Side-chain substitutions in a minibinder against a Campylobacter RepL domain protein

The binder covered a surface of loops and neighboring helices on the plasmid replication protein RepL domain-containing protein from Campylobacter. Basic, acidic and hydrophobic side chains lay close together there, and the 82-residue minibinder met them mainly with its second and third helices. All structures and effects here were computed rather than measured, each effect resting on a score for the predicted interface.

Target sequence, possibly one domain of the protein: MNESEKAVFEFIKAEIKKAETDEFVYIRSQKIIEAAEISRNTFHKVVKSLKRNGALIIDDYTLSFGYKLPKEKNNE

Starting binder sequence: GVTYEEIKAKAEEMAKGMSEMQRERLQKLLAFLRHLENSPMSPEDRKRARIFHEHLDDELPDFDPEFLRMVKEFIRQQLAQQ

A model of the two together, with the target as the first chain:
Amino acid sequence: MNESEKAVFEFIKAEIKKAETDEFVYIRSQKIIEAAEISRNTFHKVVKSLKRNGALIIDDYTLSFGYKLPKEKNNE
Amino acid sequence: GVTYEEIKAKAEEMAKGMSEMQRERLQKLLAFLRHLENSPMSPEDRKRARIFHEHLDDELPDFDPEFLRMVKEFIRQQLAQQ
């Protein structure tokens, strides 16, 4: 995972944990972009990569993305 | 009211000047709007549509403002159909 991917992932993970829910957490993309200090194009590339690699479960039916952490087999 | 075909026509005009990443986002948006026009909204679709309607300007700041106005009005119309 490159530097940008790690920054985005860690921010989203923290937001999910703050929400204290098993449902999708919808986070404004601009908030992530600002926190990770990346461009919008880089953000979209990173999100595609994180979904493809299974690092996050992403609701991308619209462009307002929702996020979950993948569950372990021994479930938390 | 605003129809999916009107939005699609405007989108096709806009796409000529777009990057590949912008076109991918545009196509994802159009697919969602077509789904809303052709299918009853599930509770999940209604939630997604409300969130997207509220945050659309923040998610698509690089898109033409008139196009965004058309999309917002279309979503509002679909949400009103219960």

Each candidate was made from the running best and compared with it. All substitutions were in the binder, and target residues are marked as such.

The first candidate combined p.Lys28Arg in helix 2 with p.Ile51Pro in helix 3 and was computed to be strongly unfavorable. Lys28 had formed a salt bridge and a backbone hydrogen bond with target Asp60 and lain against target Leu63, while Ile51 had rested on target Tyr26. The altered binder could not be placed with confidence, so its contacts were unknown and neither substitution could be singled out.

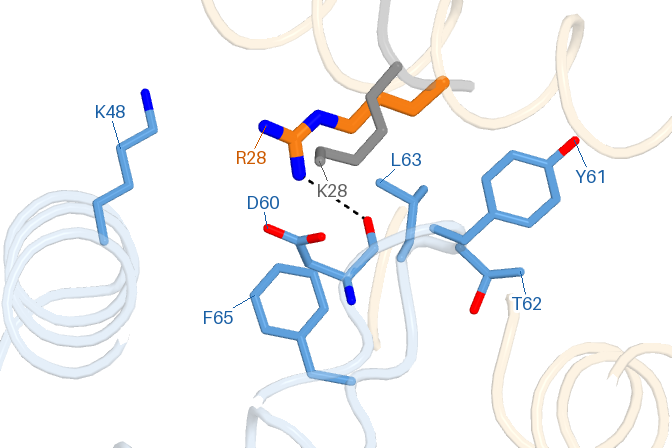
Close-up of p.Lys28Arg with target Asp60, Thr62 and Leu63; in close-ups the old side chain is gray, the new one orange and the target's residues blue. In every panel, a dashed line is a polar contact in that particular model; only those that persist from model to model count as bonds in the text.

On its own, p.Ile51Pro was far inferior by the score, again with no reliable placement. Proline lacks the backbone NH that a helix needs, so it probably distorted helix 3 as well as removing the isoleucine from target Tyr26. This substitution was enough to account for the previous result, leaving the effect of arginine at binder position 28 unknown.

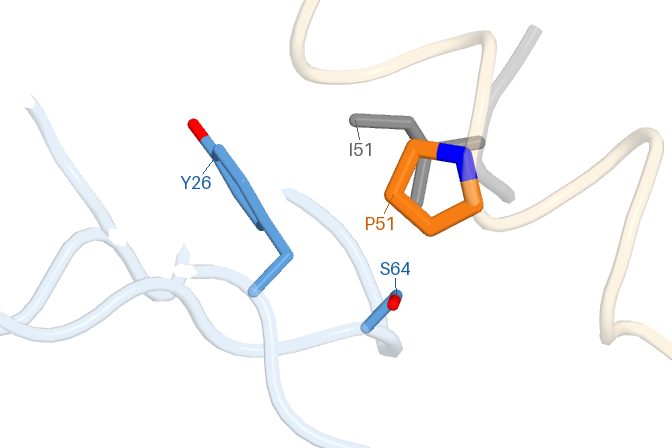
Close-up of p.Ile51Pro with target Tyr26 and Ser64.

Pairing p.Lys47His with p.Ile51Met, both in helix 3, was computed to be very unfavorable. Both original residues had leaned on target Tyr26, and Lys47 had also formed a salt bridge with target Glu23. The new arrangement was too uncertain to interpret. Histidine is shorter than lysine and mostly neutral, and methionine is more flexible than isoleucine, so either could have loosened this patch.

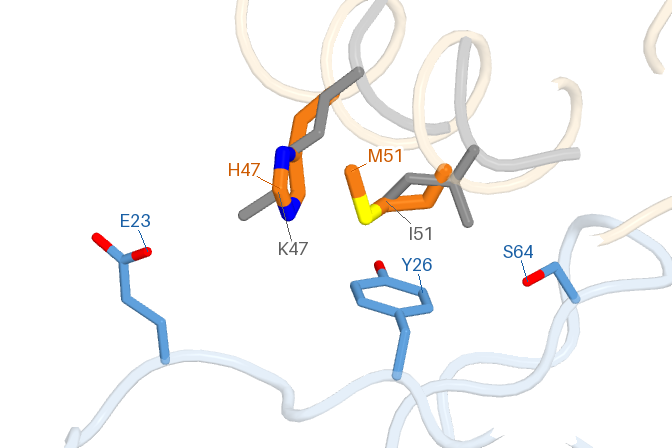
Close-up of p.Lys47His and p.Ile51Met with target Glu23, Tyr26 and Ser64.

The candidate with p.Glu59Pro, at the end of helix 3, scored as far inferior. Glu59 had hydrogen-bonded to the side chain and backbone of target Ser29, made a backbone hydrogen bond with target Arg40, and touched target Leu63 and Ser64. No dependable complex emerged with proline, which has no polar side chain and may also have bent the local backbone.

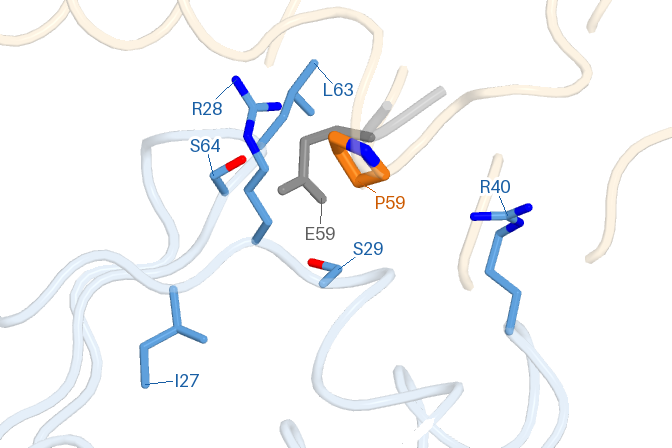
Close-up of p.Glu59Pro with target Ser29, Arg40, Leu63 and Ser64.

Together, p.Met21Gly in helix 2 and p.Phe52Leu in helix 3 were computed to be favorable. Met21 had lain against target His44 and Lys45, whereas glycine only brushed target Asn41. Phe52 had covered target Thr62, Leu63 and Ser64, and leucine just grazed the threonine and serine. Elsewhere, binder Arg25 settled against target Arg40, and binder Lys28 and Arg48 against target Thr62, although Lys28 lost its salt bridge. Less bulk may have let the helices sit differently, but the credit could not be divided. Both substitutions entered the running best.

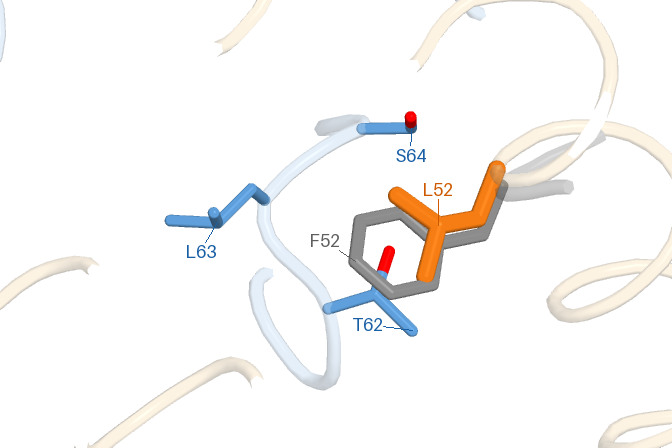
Close-up of p.Phe52Leu with target Thr62, Leu63 and Ser64.

With p.Leu29Ala in helix 2 and p.Glu54Arg in helix 3, the score was essentially unchanged. Alanine skimmed target Leu63 as leucine had, and the new arginine gave up the faint contact of Glu54 with target Arg28. Binder Arg25 gained a hydrogen bond to target Asn41 and binder His35 met target Tyr61, to no net benefit. Both edited positions seemed peripheral, and the pair was not kept.

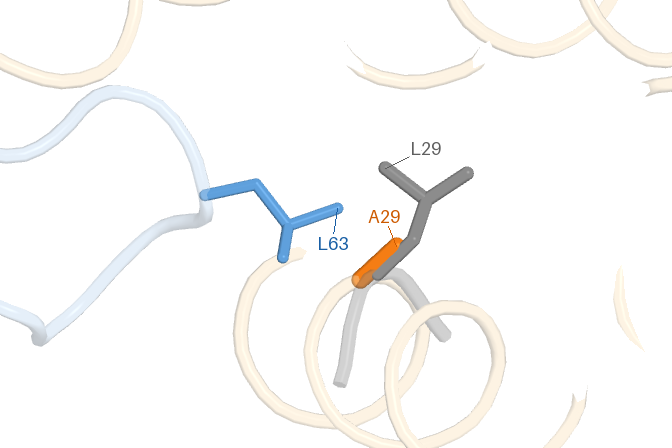
Close-up of p.Leu29Ala with target Leu63.

Shortening an acid in helix 2, p.Glu24Asp, was computed to be neutral. Glu24 only just reached target Lys48 in the running best, and aspartate made no lasting contact. There was apparently little to lose at that point, and glutamate stayed.

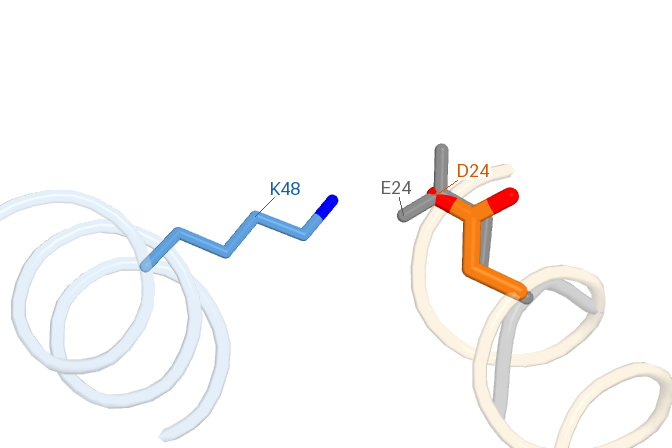
Close-up of p.Glu24Asp with target Lys48.

The loop substitution p.Ser19Asp was superior by the score. Serine had made no consistent contact, while aspartate lightly touched target Asn41. Nearby, binder Arg25 gained a hydrogen bond to that asparagine and lost its close like-charge approach to target Arg40. Binder Lys28 and Leu52 also drew against target Asp60 and Thr62, respectively. The added negative charge may have helped position Arg25 beside this basic part of the target. Asp19 was carried forward.

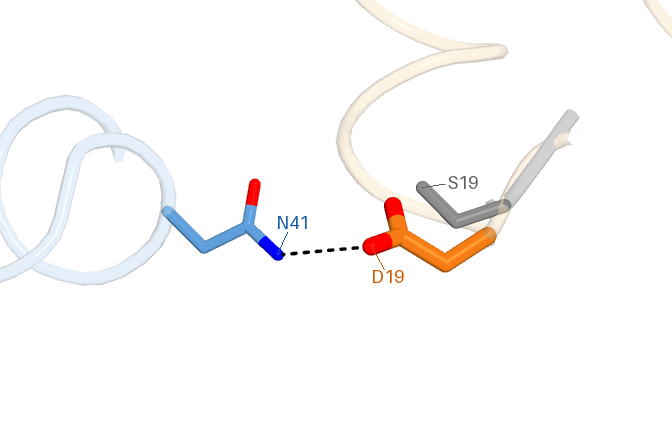
Close-up of p.Ser19Asp with target Asn41.

A candidate carrying p.Arg25Met in helix 2 and p.Pro61Leu in the loop after helix 3 was computed to be unfavorable. Methionine preserved the packing on target Arg40, His44 and Leu63 but could not replace the hydrogen bond to target Asn41. Leucine left the proline's place against target Arg40 and only grazed target Gln30, and binder Glu59 lost its backbone bond to that arginine. Either the missing polar tip or the freer loop could have been responsible.

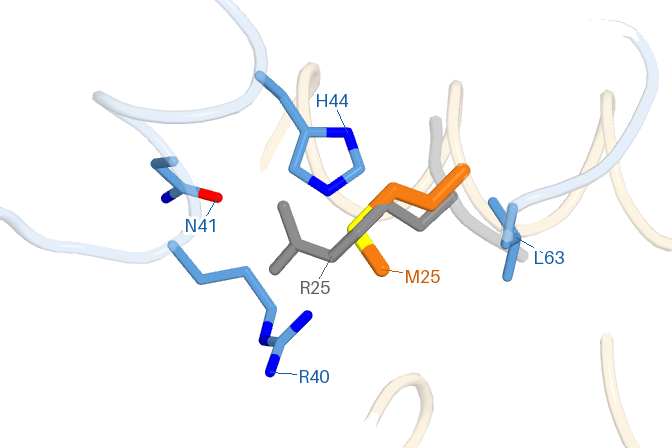
Close-up of p.Arg25Met with target Arg40, Asn41, His44 and Leu63.

By the score, p.Ile51Thr was far inferior. Isoleucine had sat against the ring of target Tyr26, whereas the smaller, polar threonine made only glancing contact with it and with target Ser64. Binder His55 moved its hydrogen bond from target Arg28 to Ser64, and a new salt bridge between binder Glu59 and target Arg40 did not compensate. Along with the proline and methionine candidates, this suggested that the site needed isoleucine's particular hydrophobic shape in an intact helix.

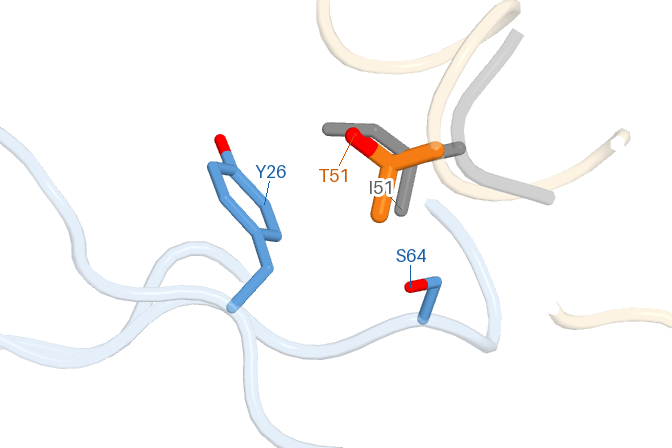
Close-up of p.Ile51Thr with target Tyr26 and Ser64.

The helix 3 substitution p.His55Gln left the score about level. Histidine had both lain against target Arg28 and hydrogen-bonded to it, and glutamine kept only the packing. That hydrogen bond therefore appeared dispensable. The running best retained histidine.

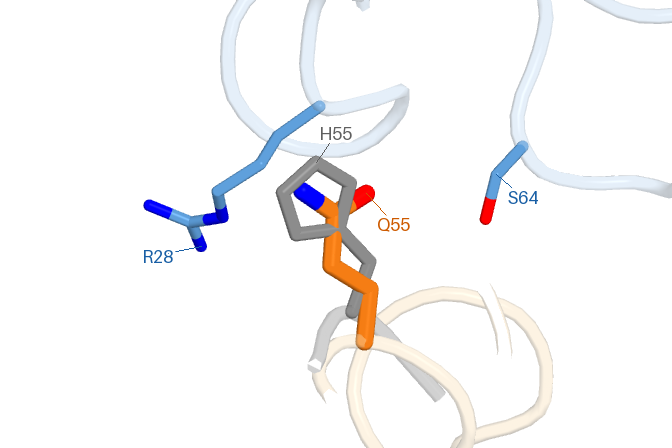
Close-up of p.His55Gln with target Arg28 and Ser64.

Introducing p.Lys28Trp was computed to be strongly unfavorable. Tryptophan kept the hydrogen bond to the backbone of target Asp60 and the contact with target Leu63, but traded packing on target Asp60 and Thr62 for target Phe65. Binder Arg25 lost its bond to target Asn41 and again crowded the positive charge of target Arg40. A bulky, neutral ring probably fitted beside this acidic loop less well than a slim, charged lysine.

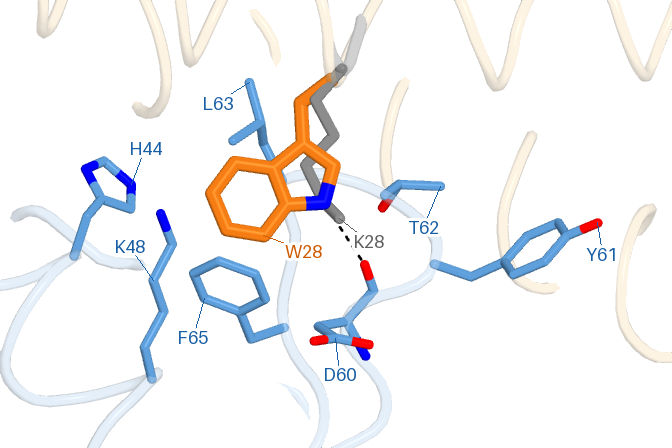
Close-up of p.Lys28Trp with target Asp60, Thr62, Leu63 and Phe65.

The combination of p.Arg25Gln and p.Pro61Ile came out inferior by the score. Glutamine still lay on target His44 and Leu63 but no longer engaged target Arg40 or Asn41, and isoleucine hardly reached target Arg40. Binder Glu59 exchanged its backbone bond with that arginine for a salt bridge. As in the earlier candidate altered at both positions, the backbone bond disappeared along with the proline, which may have been holding the loop in shape.

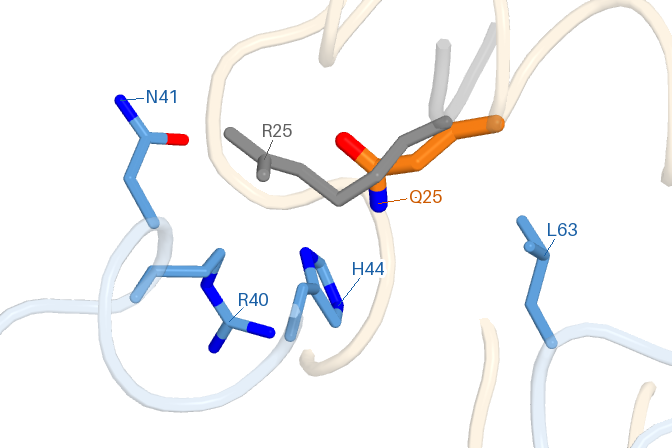
Close-up of p.Arg25Gln with target Arg40, Asn41, His44 and Leu63.

Making p.Leu52Val in helix 3 together with p.Leu60Lys in the following loop was computed to be unfavorable. Valine still met target Thr62, but lysine abandoned the contact of Leu60 with target Leu63, and binder Glu59 lost its bond to the backbone of target Ser29. A charge may have been ill suited to that hydrophobic spot, though valine's weaker preference for helices could also have contributed.

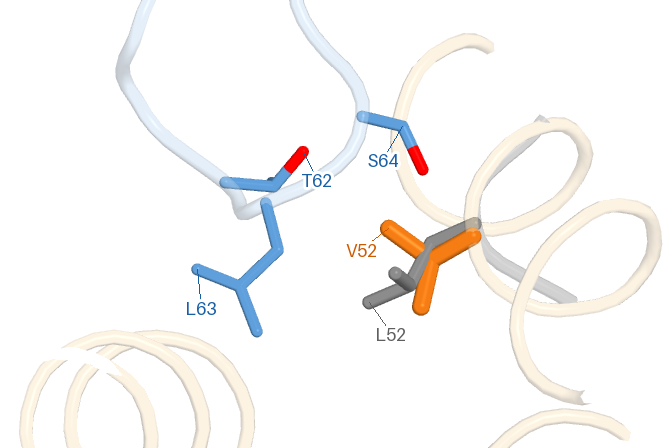
Close-up of p.Leu52Val with target Thr62, Leu63 and Ser64.

When p.Arg25Gln was joined by p.Asp58Thr in helix 3, the result was far inferior by the score. Glutamine hydrogen-bonded to target His44 and touched target Leu63, again missing target Arg40 and Asn41. Threonine kept the backbone bond to target Arg40 but replaced the salt bridge to target Arg28 with a hydrogen bond and packing. The salt bridge between binder Glu24 and target Lys48, present in the running best, also went. The steeper fall than with the previous glutamine candidate hinted that the charge of Asp58 mattered.

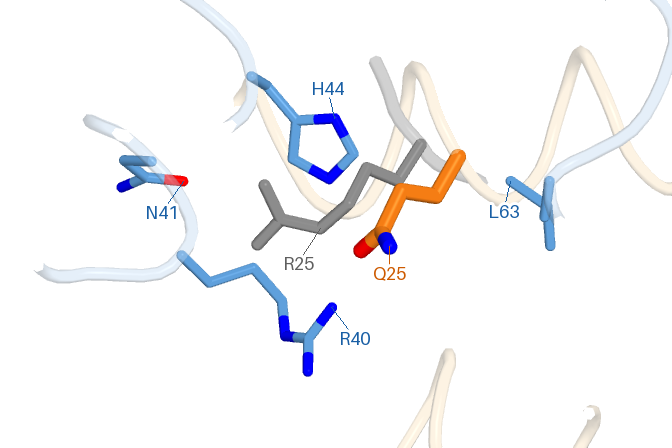
Close-up of p.Arg25Gln with target Arg40, Asn41, His44 and Leu63.

Coupling p.Arg25Gln with p.Glu54Asp was computed to be unfavorable. Aspartate brushed target Arg28 just as glutamate had, while glutamine retained only the contact with target Leu63. Binder Glu24 again lost its salt bridge, although binder Lys47 gained one with target Glu23. Since so little changed at binder position 54, the loss of arginine's reach was the likelier cause, though it was never tested alone.

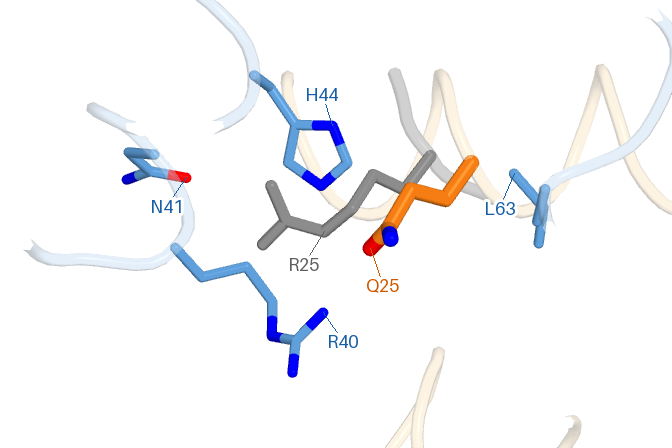
Close-up of p.Arg25Gln with target Arg40, Asn41, His44 and Leu63.

The candidate with p.Glu44Met in helix 3 and p.Leu60Val in the following loop proved superior by the score. Glu44 had made no stable contact, whereas methionine lightly touched target Phe24, Tyr26 and Asp59. Valine stayed near target Leu63, more loosely than leucine. Replacing an acid with a hydrophobic chain beside aromatic rings and an aspartate may have helped, but these faint contacts explained little, and neither substitution was isolated. The gain came despite lost packing by binder Lys28 and Leu52 and the loss of the binder His55 hydrogen bond. Both substitutions were adopted.

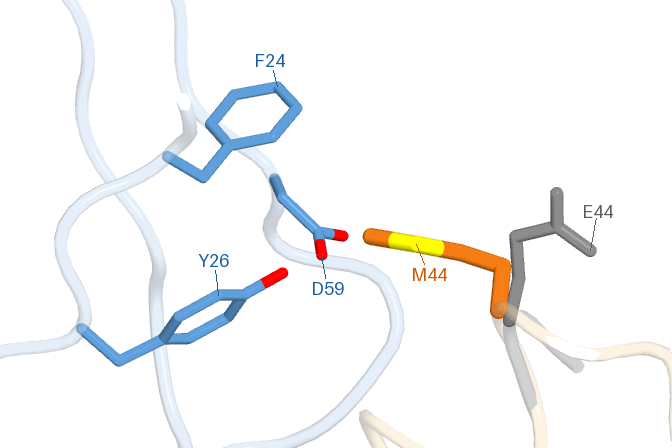
Close-up of p.Glu44Met with target Phe24, Tyr26 and Asp59.

In helix 2, p.Glu37Ala made no appreciable difference to the score. Neither side chain engaged the target. A hydrogen bond that binder Asp19 had by then formed with target Asn41 disappeared without evident cost, and the substitution was not kept.

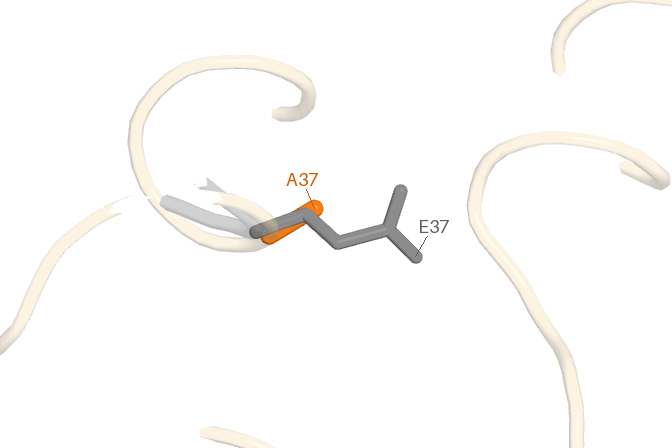
Close-up of p.Glu37Ala, with no target residue near enough to be drawn.

The helix 2 pair p.Gly21Ser and p.His35Ser was computed to be unfavorable. Ser21 formed a hydrogen bond to target Asn41, which glycine had only brushed, and Ser35 lost the histidine's slight contact with target Tyr61. Binder Asp19 and Arg25 both lost their bonds to that asparagine, and Arg25 moved close to the like charge of target Arg40. Ser21 may have displaced better partners, a cost that the restored salt bridge between binder Lys28 and target Asp60 did not offset. The pair was dropped.

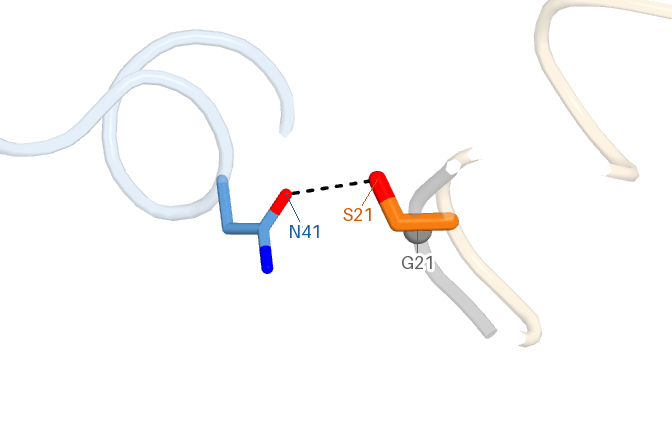
Close-up of p.Gly21Ser with target Asn41.

The best design overall carried p.Ser19Asp, p.Met21Gly, p.Glu44Met, p.Phe52Leu and p.Leu60Val. It was far superior to the starting binder by the score, and its interface was predicted with confidence.

Final binder sequence: GVTYEEIKAKAEEMAKGMDEGQRERLQKLLAFLRHLENSPMSPMDRKRARILHEHLDDEVPDFDPEFLRMVKEFIRQQLAQQ

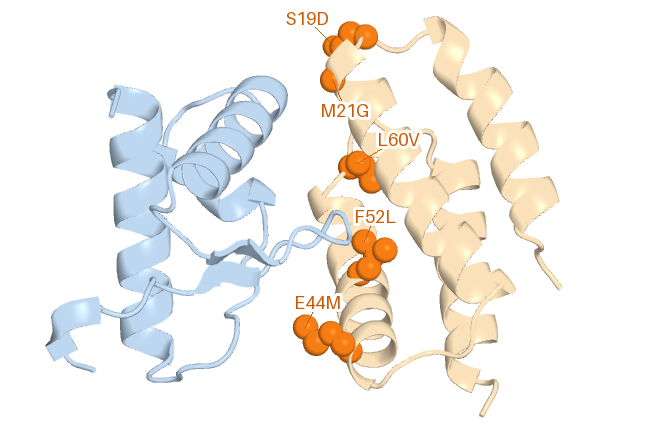
The whole final complex, with the target pale blue, the binder pale orange and the side chains that differ from the start as orange spheres.

Along binder helix 2, the predictions favored a long, basic Arg25 lying across target Arg40, His44 and Leu63 and bonding to target Asn41, with an acidic Asp19 nearby. They also favored a slim Lys28 reaching the backbone of target Asp60. Along helix 3, they favored the branched, hydrophobic Ile51 on target Tyr26, an acidic Asp58 against target Arg28, and Glu59 bonding to target Ser29 and Arg40, followed by Pro61. Binder Phe32 and Arg48 covered target Tyr61 and Thr62, with Arg48 also pairing with target Asp59, but neither was varied. Gly21 with Leu52, and Met44 with Val60, were favored only as pairs.

The predictions argued most clearly against proline at binder positions 51 and 59, threonine at 51 and tryptophan at 28. On the weaker evidence of paired substitutions, they also disfavored replacing binder Arg25 or Pro61, neutralizing Asp58, and placing lysine at 60 or serine at 21. Binder positions 24, 29, 37, 54 and 55 appeared more tolerant.